Designing a minibinder against an FBA domain-containing protein

The target is an FBA domain-containing protein from Strongyloidea, or possibly one domain of it.

Target sequence: MIGLFSSIAKDLLKRGDACSNGPFYAEETIWFEVLKRCDGRTLNNVDQACQLFHRILQQPQFWIEKCEYDNVGIPPLSWRKFFRQKELNEPNEQGESSVAHSFDYKKIFYRRPYNRNLAIELDNTSTIKKLEKKGMHFQSQGDGIIVEHPPMFCSDEVPVCFATSYEWCHRFFEIDLEKAGVEGWVMDVIRPIITVRERCACREDCGAVYELKLQLLKRDENYDKNVILPRFPTQSRFWGQWEGGKSWETVEHVFSDYPCGMRKLAVMSRGKDSQFWAGHYGAKFGATEVIVTFPDNPRKLSAEDFPDEEKKLLGEPPNWHFRSLRVPVGIRGRLPARRGH

The site lies on helices and loops near the target's N-terminus, where hydrophobic side chains mix with charged ones. The binder has 94 residues and four helices.

Starting design: MFDLADRFKDLEEYKRYLLEEVEAHRDELGDNADRVENFVQGLGARDFPPEQRHRISRRFAEAALELAEEKPEGLTAEDIVEIFVRVVEEEEAR

Backbone model:
């Protein structure tokens, strides 16, 4: 298909000297709108096809409008203006902006890191084996952990879930936020809100215990190699016999104001039954969500908001014309970590 | 390396490459595969005046935008190729 695109591009753009008989500006404007309506695979091919298309696809404004057209979550206008205004107010000696922090909207379009569930979703075809291939890990005792569709002896409000057995059954995964498309400087300087939600329940006829453990990790940290999750759960639920099964509970935790250098999120959920019955009578959990969002308004930035390397470049905190806002910390959860280096 | 055609020694070698691409993508092109093949065989023989080239460009863009309103998933490579071939054929038939 690249060759066929290249043929089209060459015939439309190069033959007959486009500048001689028509408004070149109007033709680029039309192509800008056509390309906004192409899918991501097509845009990746078209970028290689000719110089005009490549020039259009190098524009940050194209990718902003493409994201808006496709309903892809991007940084709010307040944050986009904030860094754009900083850039305009601090040009270099040639009048060019010194851009240390600008959003990569092309990466945002292709990776879709914002306002979208980054957790692996369950569906009617999910199996433990398929989920392991997607990077989910299981460490279970008793009769192990299974996928239920629909949940047995429990409300079907959550259509697909994990069910645990009579000893601790663990499901865990890591989300590499940087690979998901959240830029490192965004994590360090803006500290977008990271919201984790999970649904949990118990069978009507059995008591159960559920725990959720969460931790932000640095790039070189791995939960199962060199990092131990906190001793105490971030969220927990307990049901006595005959107390559960009618509805699902939602547990939530919100990360904000976390230290510089956070790049990954470790998510561990575990459950068991309280009565040691053979079979899958333990806590159920599913519909896991991990969503990265921006605070409504930019906050005041200080040297402490930047990595150590950038602190040397910034010197004293800039006297910027904007205000900082703290994002709310979720009532049901809190960061387990201390602020510190 | 923006102009792929410049990697070939002559037009005949380039046409051969494009005909292989048509065959490799025949399932995706569907009923349009023979029309795209005929378009490729006609490369180098087309010499449109500036007025016709401008009309082809405008009609292509209009047809692409119209189809995009019917396709929430977005335009594909096959869609763009078909639209262009169709607009060129219509212009040649005038």
């Amino acid at each position: 298909m690249i060759g066929l695109f290249s043929s089209i591009a060459k015939d439309l753009l190069k033959r007959g000297d486009a500048c001689s008989n028509g408004p070149f500006y109007a033709e680029e404007t039309i192509w800008f709108e056509v390309l906004k309506r192409c899918d991501g695979r097509t845009l990746n091919n078209v970028d290689q096809a000719c110089q005009l298309f490549h020039r259009i696809l190098q524009q940050p404004q194209f990718w902003i409008e493409k994201c808006e057209y496709d309903n892809v979550g991007i940084p709010p206008l307040s944050w986009r203006k904030f860094f754009r205004q900083k850039e305009l107010n601090e040009p270099n000696e040639q009048g060019e902006s010194s851009v240390a922090h600008s959003f990569d909207y092309k990466k945002i379009f292709y990776r879709r890191p914002y306002n979208r569930n980054l957790a692996i979703e369950l569906d009617n075809t999910s199996t433990i084996k398929k989920l392991e291939k997607k990077g989910m890990h299981f460490q279970s005792q008793g009769d192990g952990i299974i996928v239920e569709h629909p949940p047995m002896f429990c409300s079907d409000e959550v259509p697909v879930c994990f069910a645990t057995s009579y000893e601790w059954c663990h499901r865990f995964f890591e989300i590499d936020l940087e690979k998901a498309g959240v830029e490192g400087w965004v994590m360090d300087v803006i500290r977008p809100i990271i919201t984790v939600r999970e649904r949990c329940a118990c069978r009507e006829d059995c008591g159960a215990v559920y725990e959720l453990k969460l931790q932000l990790l640095k790039r070189d940290e791995n939960y199962d190699k060199n990092v131990i999750l906190p001793r105490f759960p971030t969220q927990s639920r307990f049901w006595g016999q005959w107390e559960g099964g009618k509805s699902w509970e939602t547990v939530e935790h919100v990360f904000s104001d976390y230290p510089c250098g956070m790049r990954k999120l470790a998510v561990m959920s575990r459950g068991k039954d309280s009565q040691f019955w053979a079979g899958h009578y333990g806590a159920k959990f599913g519909a896991t969500e991990v969503i990265v969002t921006f605070p409504d308004n930019p906050r005041k930035l200080s040297a402490e908001d930047f990595p150590d390397e950038e602190k040397k470049l910034l010197g004293e905190p800039p006297n910027w014309h904007f205000r900082s806002l703290r994002v709310p910390v979720g009532i049901r959860g809190r960061l387990p970590a201390r602020r510190g280096h | 390396m923006f102009d792929l055609a410049d990697r070939f020694k002559d037009l005949e070698e380039y046409k051969r490459y494009l005909l292989e691409e048509v065959e490799a993508h025949r399932d995706e092109l569907g009923d349009n595969a023979d029309r795209v093949e005929n378009f490729v065989q006609g490369l180098g023989a087309r010499d449109f005046p500036p007025e016709q080239r401008h009309r082809i460009s405008r009609r292509f863009a209009e047809a692409a935008l119209e189809l995009a309103e019917e396709k929430p998933e977005g335009l594909t490579a096959e869609d763009i190729v078909e639209i262009f071939v169709r607009v060129v054929e219509e212009e040649e038939a005038r």

All structures and outcomes here are computed predictions, not laboratory measurements. Each variant is made from the current lead, the best design so far, and compared with it. Changes are always to the binder.

1. Suppose we change glutamate 21 to glutamine and leucine 75 to tyrosine. Is that a predicted upgrade for binding? Result: No, a large downgrade. In the lead, Glu21 on helix 1 hydrogen-bonds to the backbone of target Met1 and Gly3, while loop residue Leu75 rests against target Arg37 and Cys38. The variant cannot be placed reliably, and either change could be responsible.

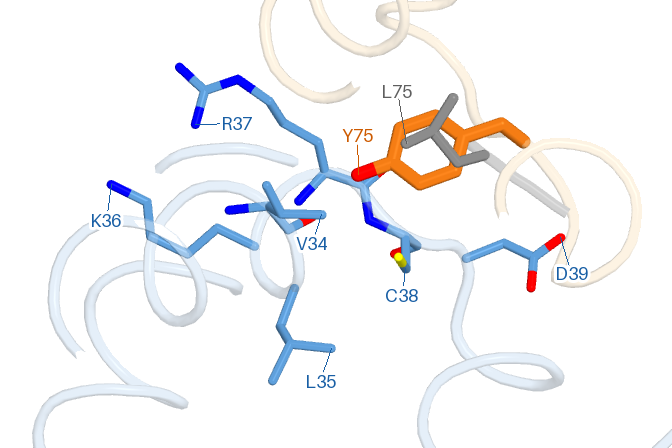
Leucine 75 to tyrosine, overlaid on the earlier pose near target Val34 to Asp39, with the old side chain gray, the new one orange and target residues blue. Here and below, any dashes link polar atoms that lie close in one sampled model; the text follows the consensus of the predictions, so the two can differ.

2. Does changing leucine 75 to lysine undermine the lead's predicted binding? Result: Yes, severely. Besides its side-chain packing, Leu75 makes backbone hydrogen bonds with target Arg37 and Asp39. With lysine, no dependable binding arrangement emerges. Losing a branched hydrophobic group and placing a positive charge beside target Arg37 may both hurt.

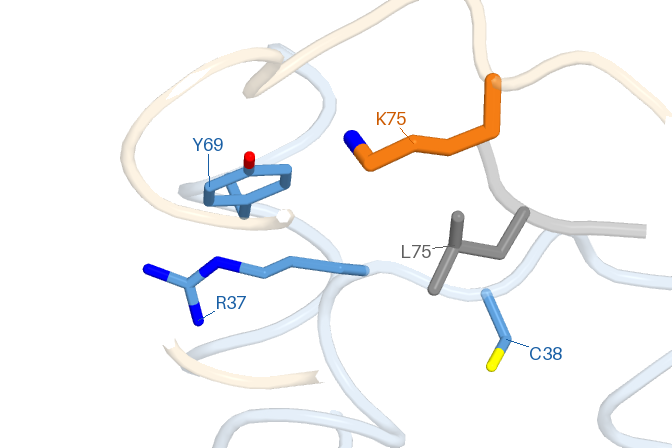
Leucine 75 to lysine, overlaid on the earlier pose near target Arg37, Cys38 and Tyr69.

3. How does changing glycine 74 to asparagine affect the computed favourability of binding? Result: It is essentially unaffected. Gly74, in the same loop, only grazes the target. Asparagine lies against target Arg37, Cys38 and Asp39 and hydrogen-bonds to target Asp70. Binder Val81 loses contact with target Ile8, however, which may offset the gains.

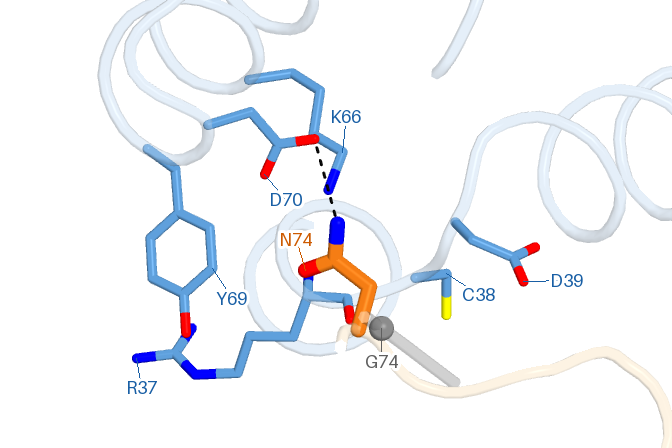
Glycine 74 to asparagine, with target Arg37, Cys38, Asp39 and Asp70.

4. Suppose we change histidine 25 to asparagine and alanine 61 to isoleucine. Is that a predicted upgrade? Result: Yes, and both changes enter the lead. On helix 1, Asn25 touches target Met1 as histidine does. On helix 3, alanine meets only target Ile30, whereas isoleucine also reaches target Val34. Fuller hydrophobic packing is a plausible reason, though neither change is tested alone.

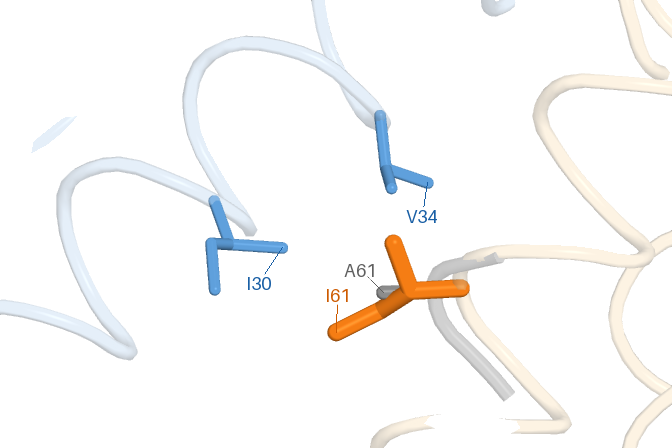
Alanine 61 to isoleucine, with target Ile30 and Val34.

5. Does changing phenylalanine 39 to histidine undermine predicted binding? Result: No, it keeps pace, and the lead stands. Phe39 on helix 2 merely brushes target Ser7 and Asp11, and histidine only brushes the latter. Neither ring appears to contribute much directly.

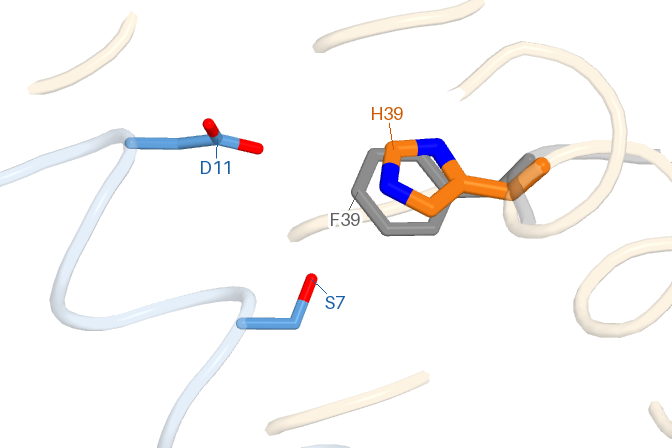
Phenylalanine 39 to histidine, with target Ser7 and Asp11.

6. How does changing phenylalanine 2 to tryptophan affect the computed favourability of binding? Result: It stays about level. In the binder's N-terminal loop, phenylalanine skims target Gln48 and Ala49. Tryptophan extends this to target Cys50 and Gln51, but just as lightly, so the larger ring seems to find no snug fit.

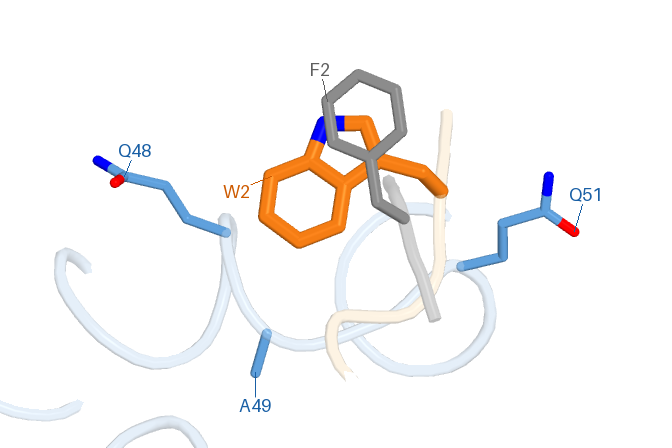
Phenylalanine 2 to tryptophan, with target Gln48, Ala49 and Gln51.

7. Suppose we change glutamate 21 to histidine and alanine 77 to valine. Is that a predicted upgrade? Result: No, a downgrade. Histidine loses Glu21's hydrogen bonds to the backbone of target Met1, Gly3 and Leu4. On helix 4, Ala77 contacts target Met1, Phe5 and Thr42, but valine keeps only Thr42, and the binder shifts. A carboxylate suits the exposed backbone NH groups at the start of a helix, so its loss may matter, though this pair cannot establish that.

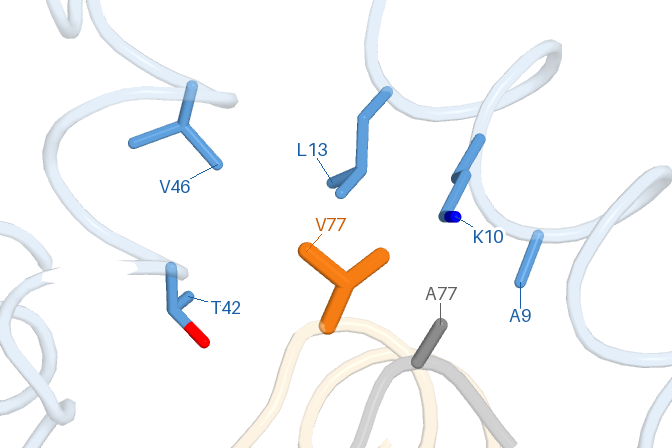
Alanine 77 to valine, with the old binder overlaid on the new pose near target Thr42 and Val46.

8. Does changing phenylalanine 2 to lysine undermine predicted binding? Result: No, it builds on it, and Lys2 joins the lead. Lysine trades phenylalanine's faint contacts for no lasting contact at all. Nearby, binder Met1 meets target Gln48, and binder Asp3 and Leu4 hydrogen-bond to the backbone of target Gln51 and Ala49. The tryptophan variant gains those bonds too, so they do not explain the improvement. Lysine may simply suit an exposed position.

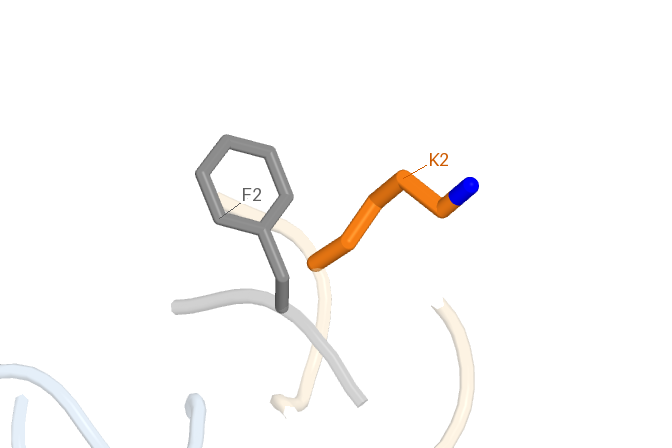
Phenylalanine 2 to lysine, with no target residue close enough to draw.

9. How does changing alanine 77 to valine, on its own, affect the computed favourability of binding? Result: It hardly moves, and alanine stays. In this lead, Ala77 touches target Met1 and hydrogen-bonds through its backbone to target Thr42. Valine nestles among target Met1, Ile2, Phe5 and Thr42, without that bond. This tolerance points to His21 as the problem in variant 7, although the lead has since changed.

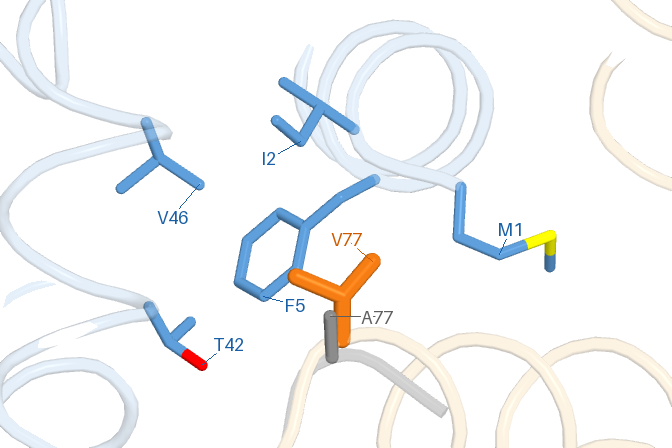
Alanine 77 to valine, with target Met1, Ile2, Phe5 and Thr42.

10. Suppose we change phenylalanine 39 to tyrosine. Is that a predicted upgrade? Result: Yes, and Tyr39 is carried forward. Phenylalanine has no consistent partner here, whereas tyrosine leans on target Leu4 and hydrogen-bonds to target Asp11. Its hydroxyl probably supplies a donor that phenylalanine lacks, at a reach that histidine cannot match.

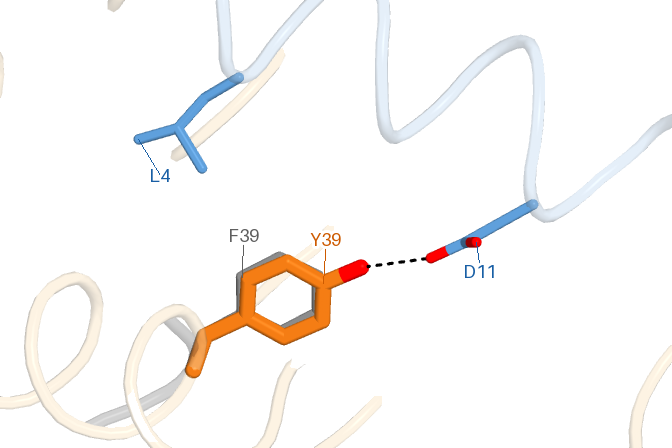
Phenylalanine 39 to tyrosine, with target Leu4 and Asp11.

11. Does changing phenylalanine 60 to tyrosine undermine predicted binding? Result: Yes, severely. Phe60 on helix 3 sits against target Trp31. Tyrosine keeps that contact and adds target Leu12, while the binder's N-terminal loop loses some packing. These contacts do not explain so large a drop. Burying a hydroxyl among nonpolar side chains may be the cost.

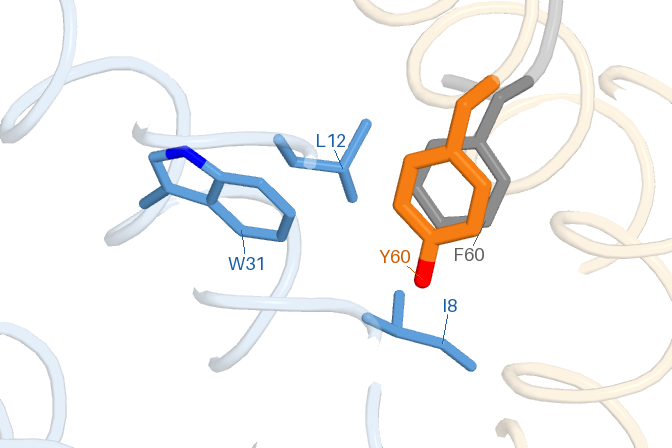
Phenylalanine 60 to tyrosine, with target Ile8, Leu12 and Trp31.

12. How does changing serine 57 to methionine affect the computed favourability of binding? Result: It is about the same, so serine stays. Ser57 on helix 3 just reaches target Leu12, while methionine stretches across target Leu12, Glu27 and Ile30. The contacts leave it unclear why this extra packing brings no benefit.

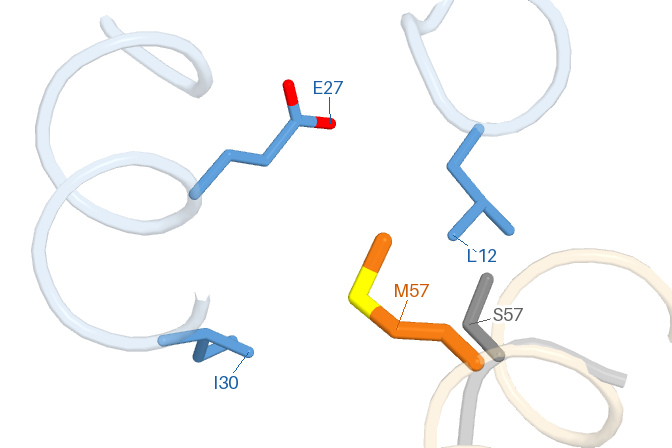
Serine 57 to methionine, with target Leu12, Glu27 and Ile30.

13. Suppose we change both glutamate 73 and phenylalanine 84 to glycine. Is that a predicted upgrade? Result: No, a large downgrade. Loop position 73 only grazes target Asp39 either way. Phe84 on helix 4 covers target Ile8 and Leu12, whereas glycine scarcely reaches the former. Lost hydrophobic packing and a weakened helix are likely causes, though the changes are not separated.

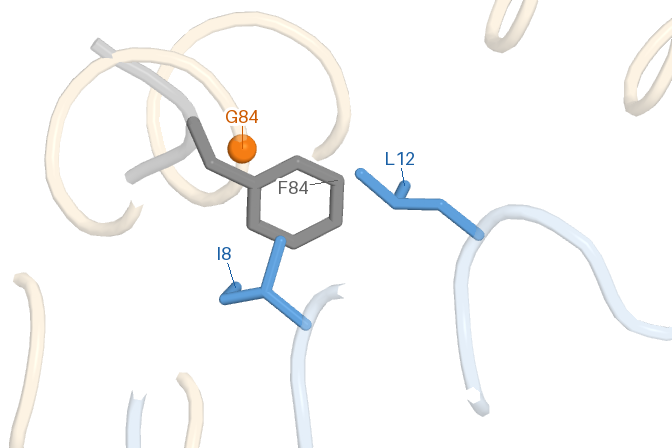
Phenylalanine 84 to glycine, with target Ile8 and Leu12.

14. Does changing arginine 53 to glutamate undermine predicted binding? Result: Yes, it does. Both side chains lie against target Arg15 from helix 3, and glutamate forms no salt bridge with it. Binder Tyr14 also loses its hydrogen bond to target Ser7. The negative charge may be unwelcome near target Asp11 and Asp17.

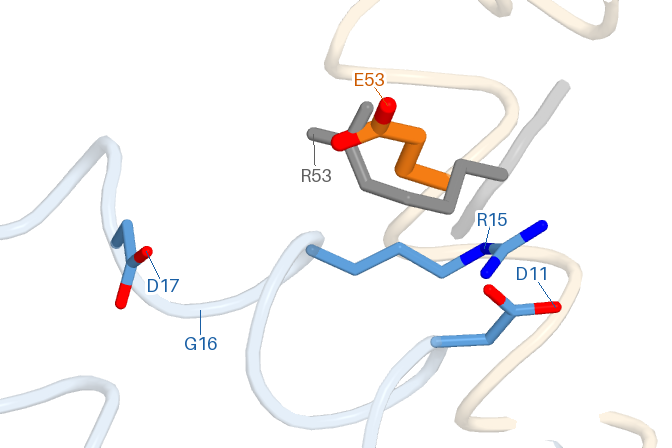
Arginine 53 to glutamate, with target Asp11, Arg15 and Asp17.

15. How does changing aspartate 3 to serine and glutamate 21 to glutamine affect the computed favourability of binding? Result: It falls sharply. In the lead, Asp3 forms a salt bridge with target Lys10 and hydrogen-bonds to the backbone of target Gln51, while Glu21 bonds to the backbone of target Met1 through Leu4. The variant has no trustworthy placement. Either lost charge could be responsible.

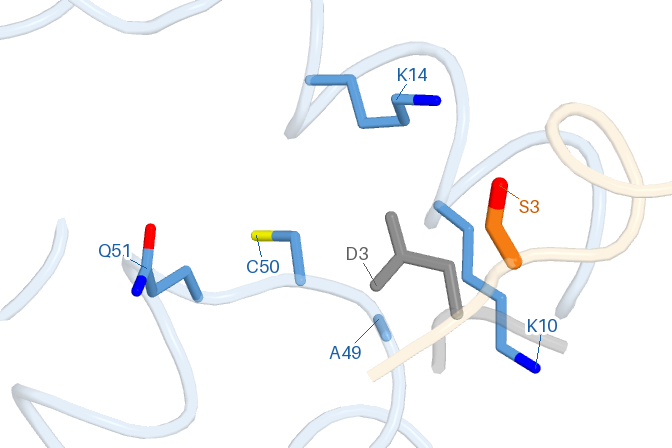
Aspartate 3 to serine, with target Lys10, Ala49, Cys50 and Gln51.

16. Suppose we change leucine 75 to tryptophan and isoleucine 80 to valine. Is that a predicted upgrade? Result: No, a steep downgrade. In the lead, Leu75 fits against target Arg37 and Cys38, and Ile80 on helix 4 meets target Phe5. The variant's position is too uncertain to assign contacts. Tryptophan may crowd the loop, valine may leave a gap, or both.

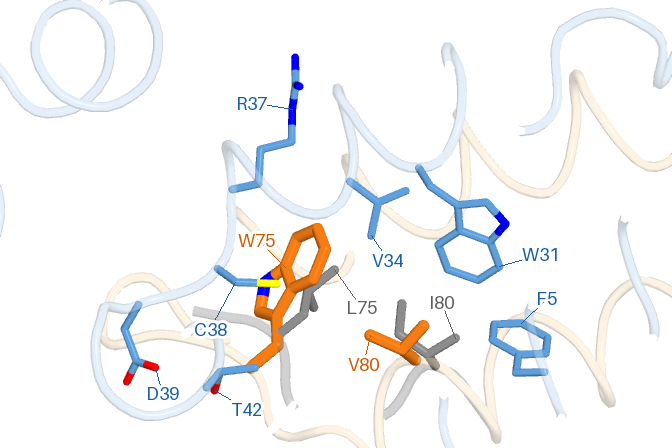
Leucine 75 to tryptophan and isoleucine 80 to valine, with target Phe5, Trp31, Arg37 and Cys38.

The best design overall is variant 10, which carries Lys2, Asn25, Tyr39 and Ile61. It is predicted to bind far better than the starting design, with a confidently modelled interface.

Final design: MKDLADRFKDLEEYKRYLLEEVEANRDELGDNADRVENYVQGLGARDFPPEQRHRISRRFIEAALELAEEKPEGLTAEDIVEIFVRVVEEEEAR

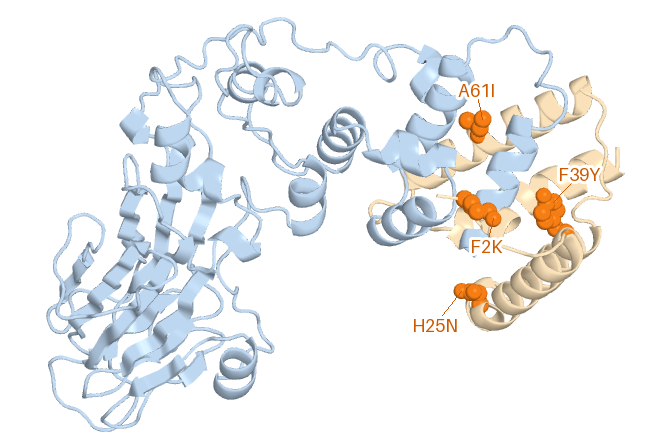
The whole final complex, with the target pale blue, the binder pale orange and side chains that differ from the start as orange spheres.

What does this target want from a binder? The predictions favour hydrophobic cover for target Leu4, Phe5, Ile8, Leu12, Ile30 and Trp31, supplied by binder Leu18, Phe60, Ile61, Ile80, Val81 and Phe84. They favour leucine at binder position 75, against target Arg37 and Cys38. Among polar contacts, they favour binder Tyr39 reaching target Asp11 and binder Glu21 holding the target's N-terminal backbone, although Glu21 is never changed alone. The best design also pairs binder Asp3 with target Lys10, and lysine is preferred to an aromatic ring at binder position 2.

The predictions argue against lysine at binder position 75, tyrosine at 60 and glutamate at 53. On evidence from paired changes only, they also discourage large rings at 75, glycine at 84 and replacing Glu21. Extra contact alone, as at binder positions 57, 74 and 77, brings no predicted gain.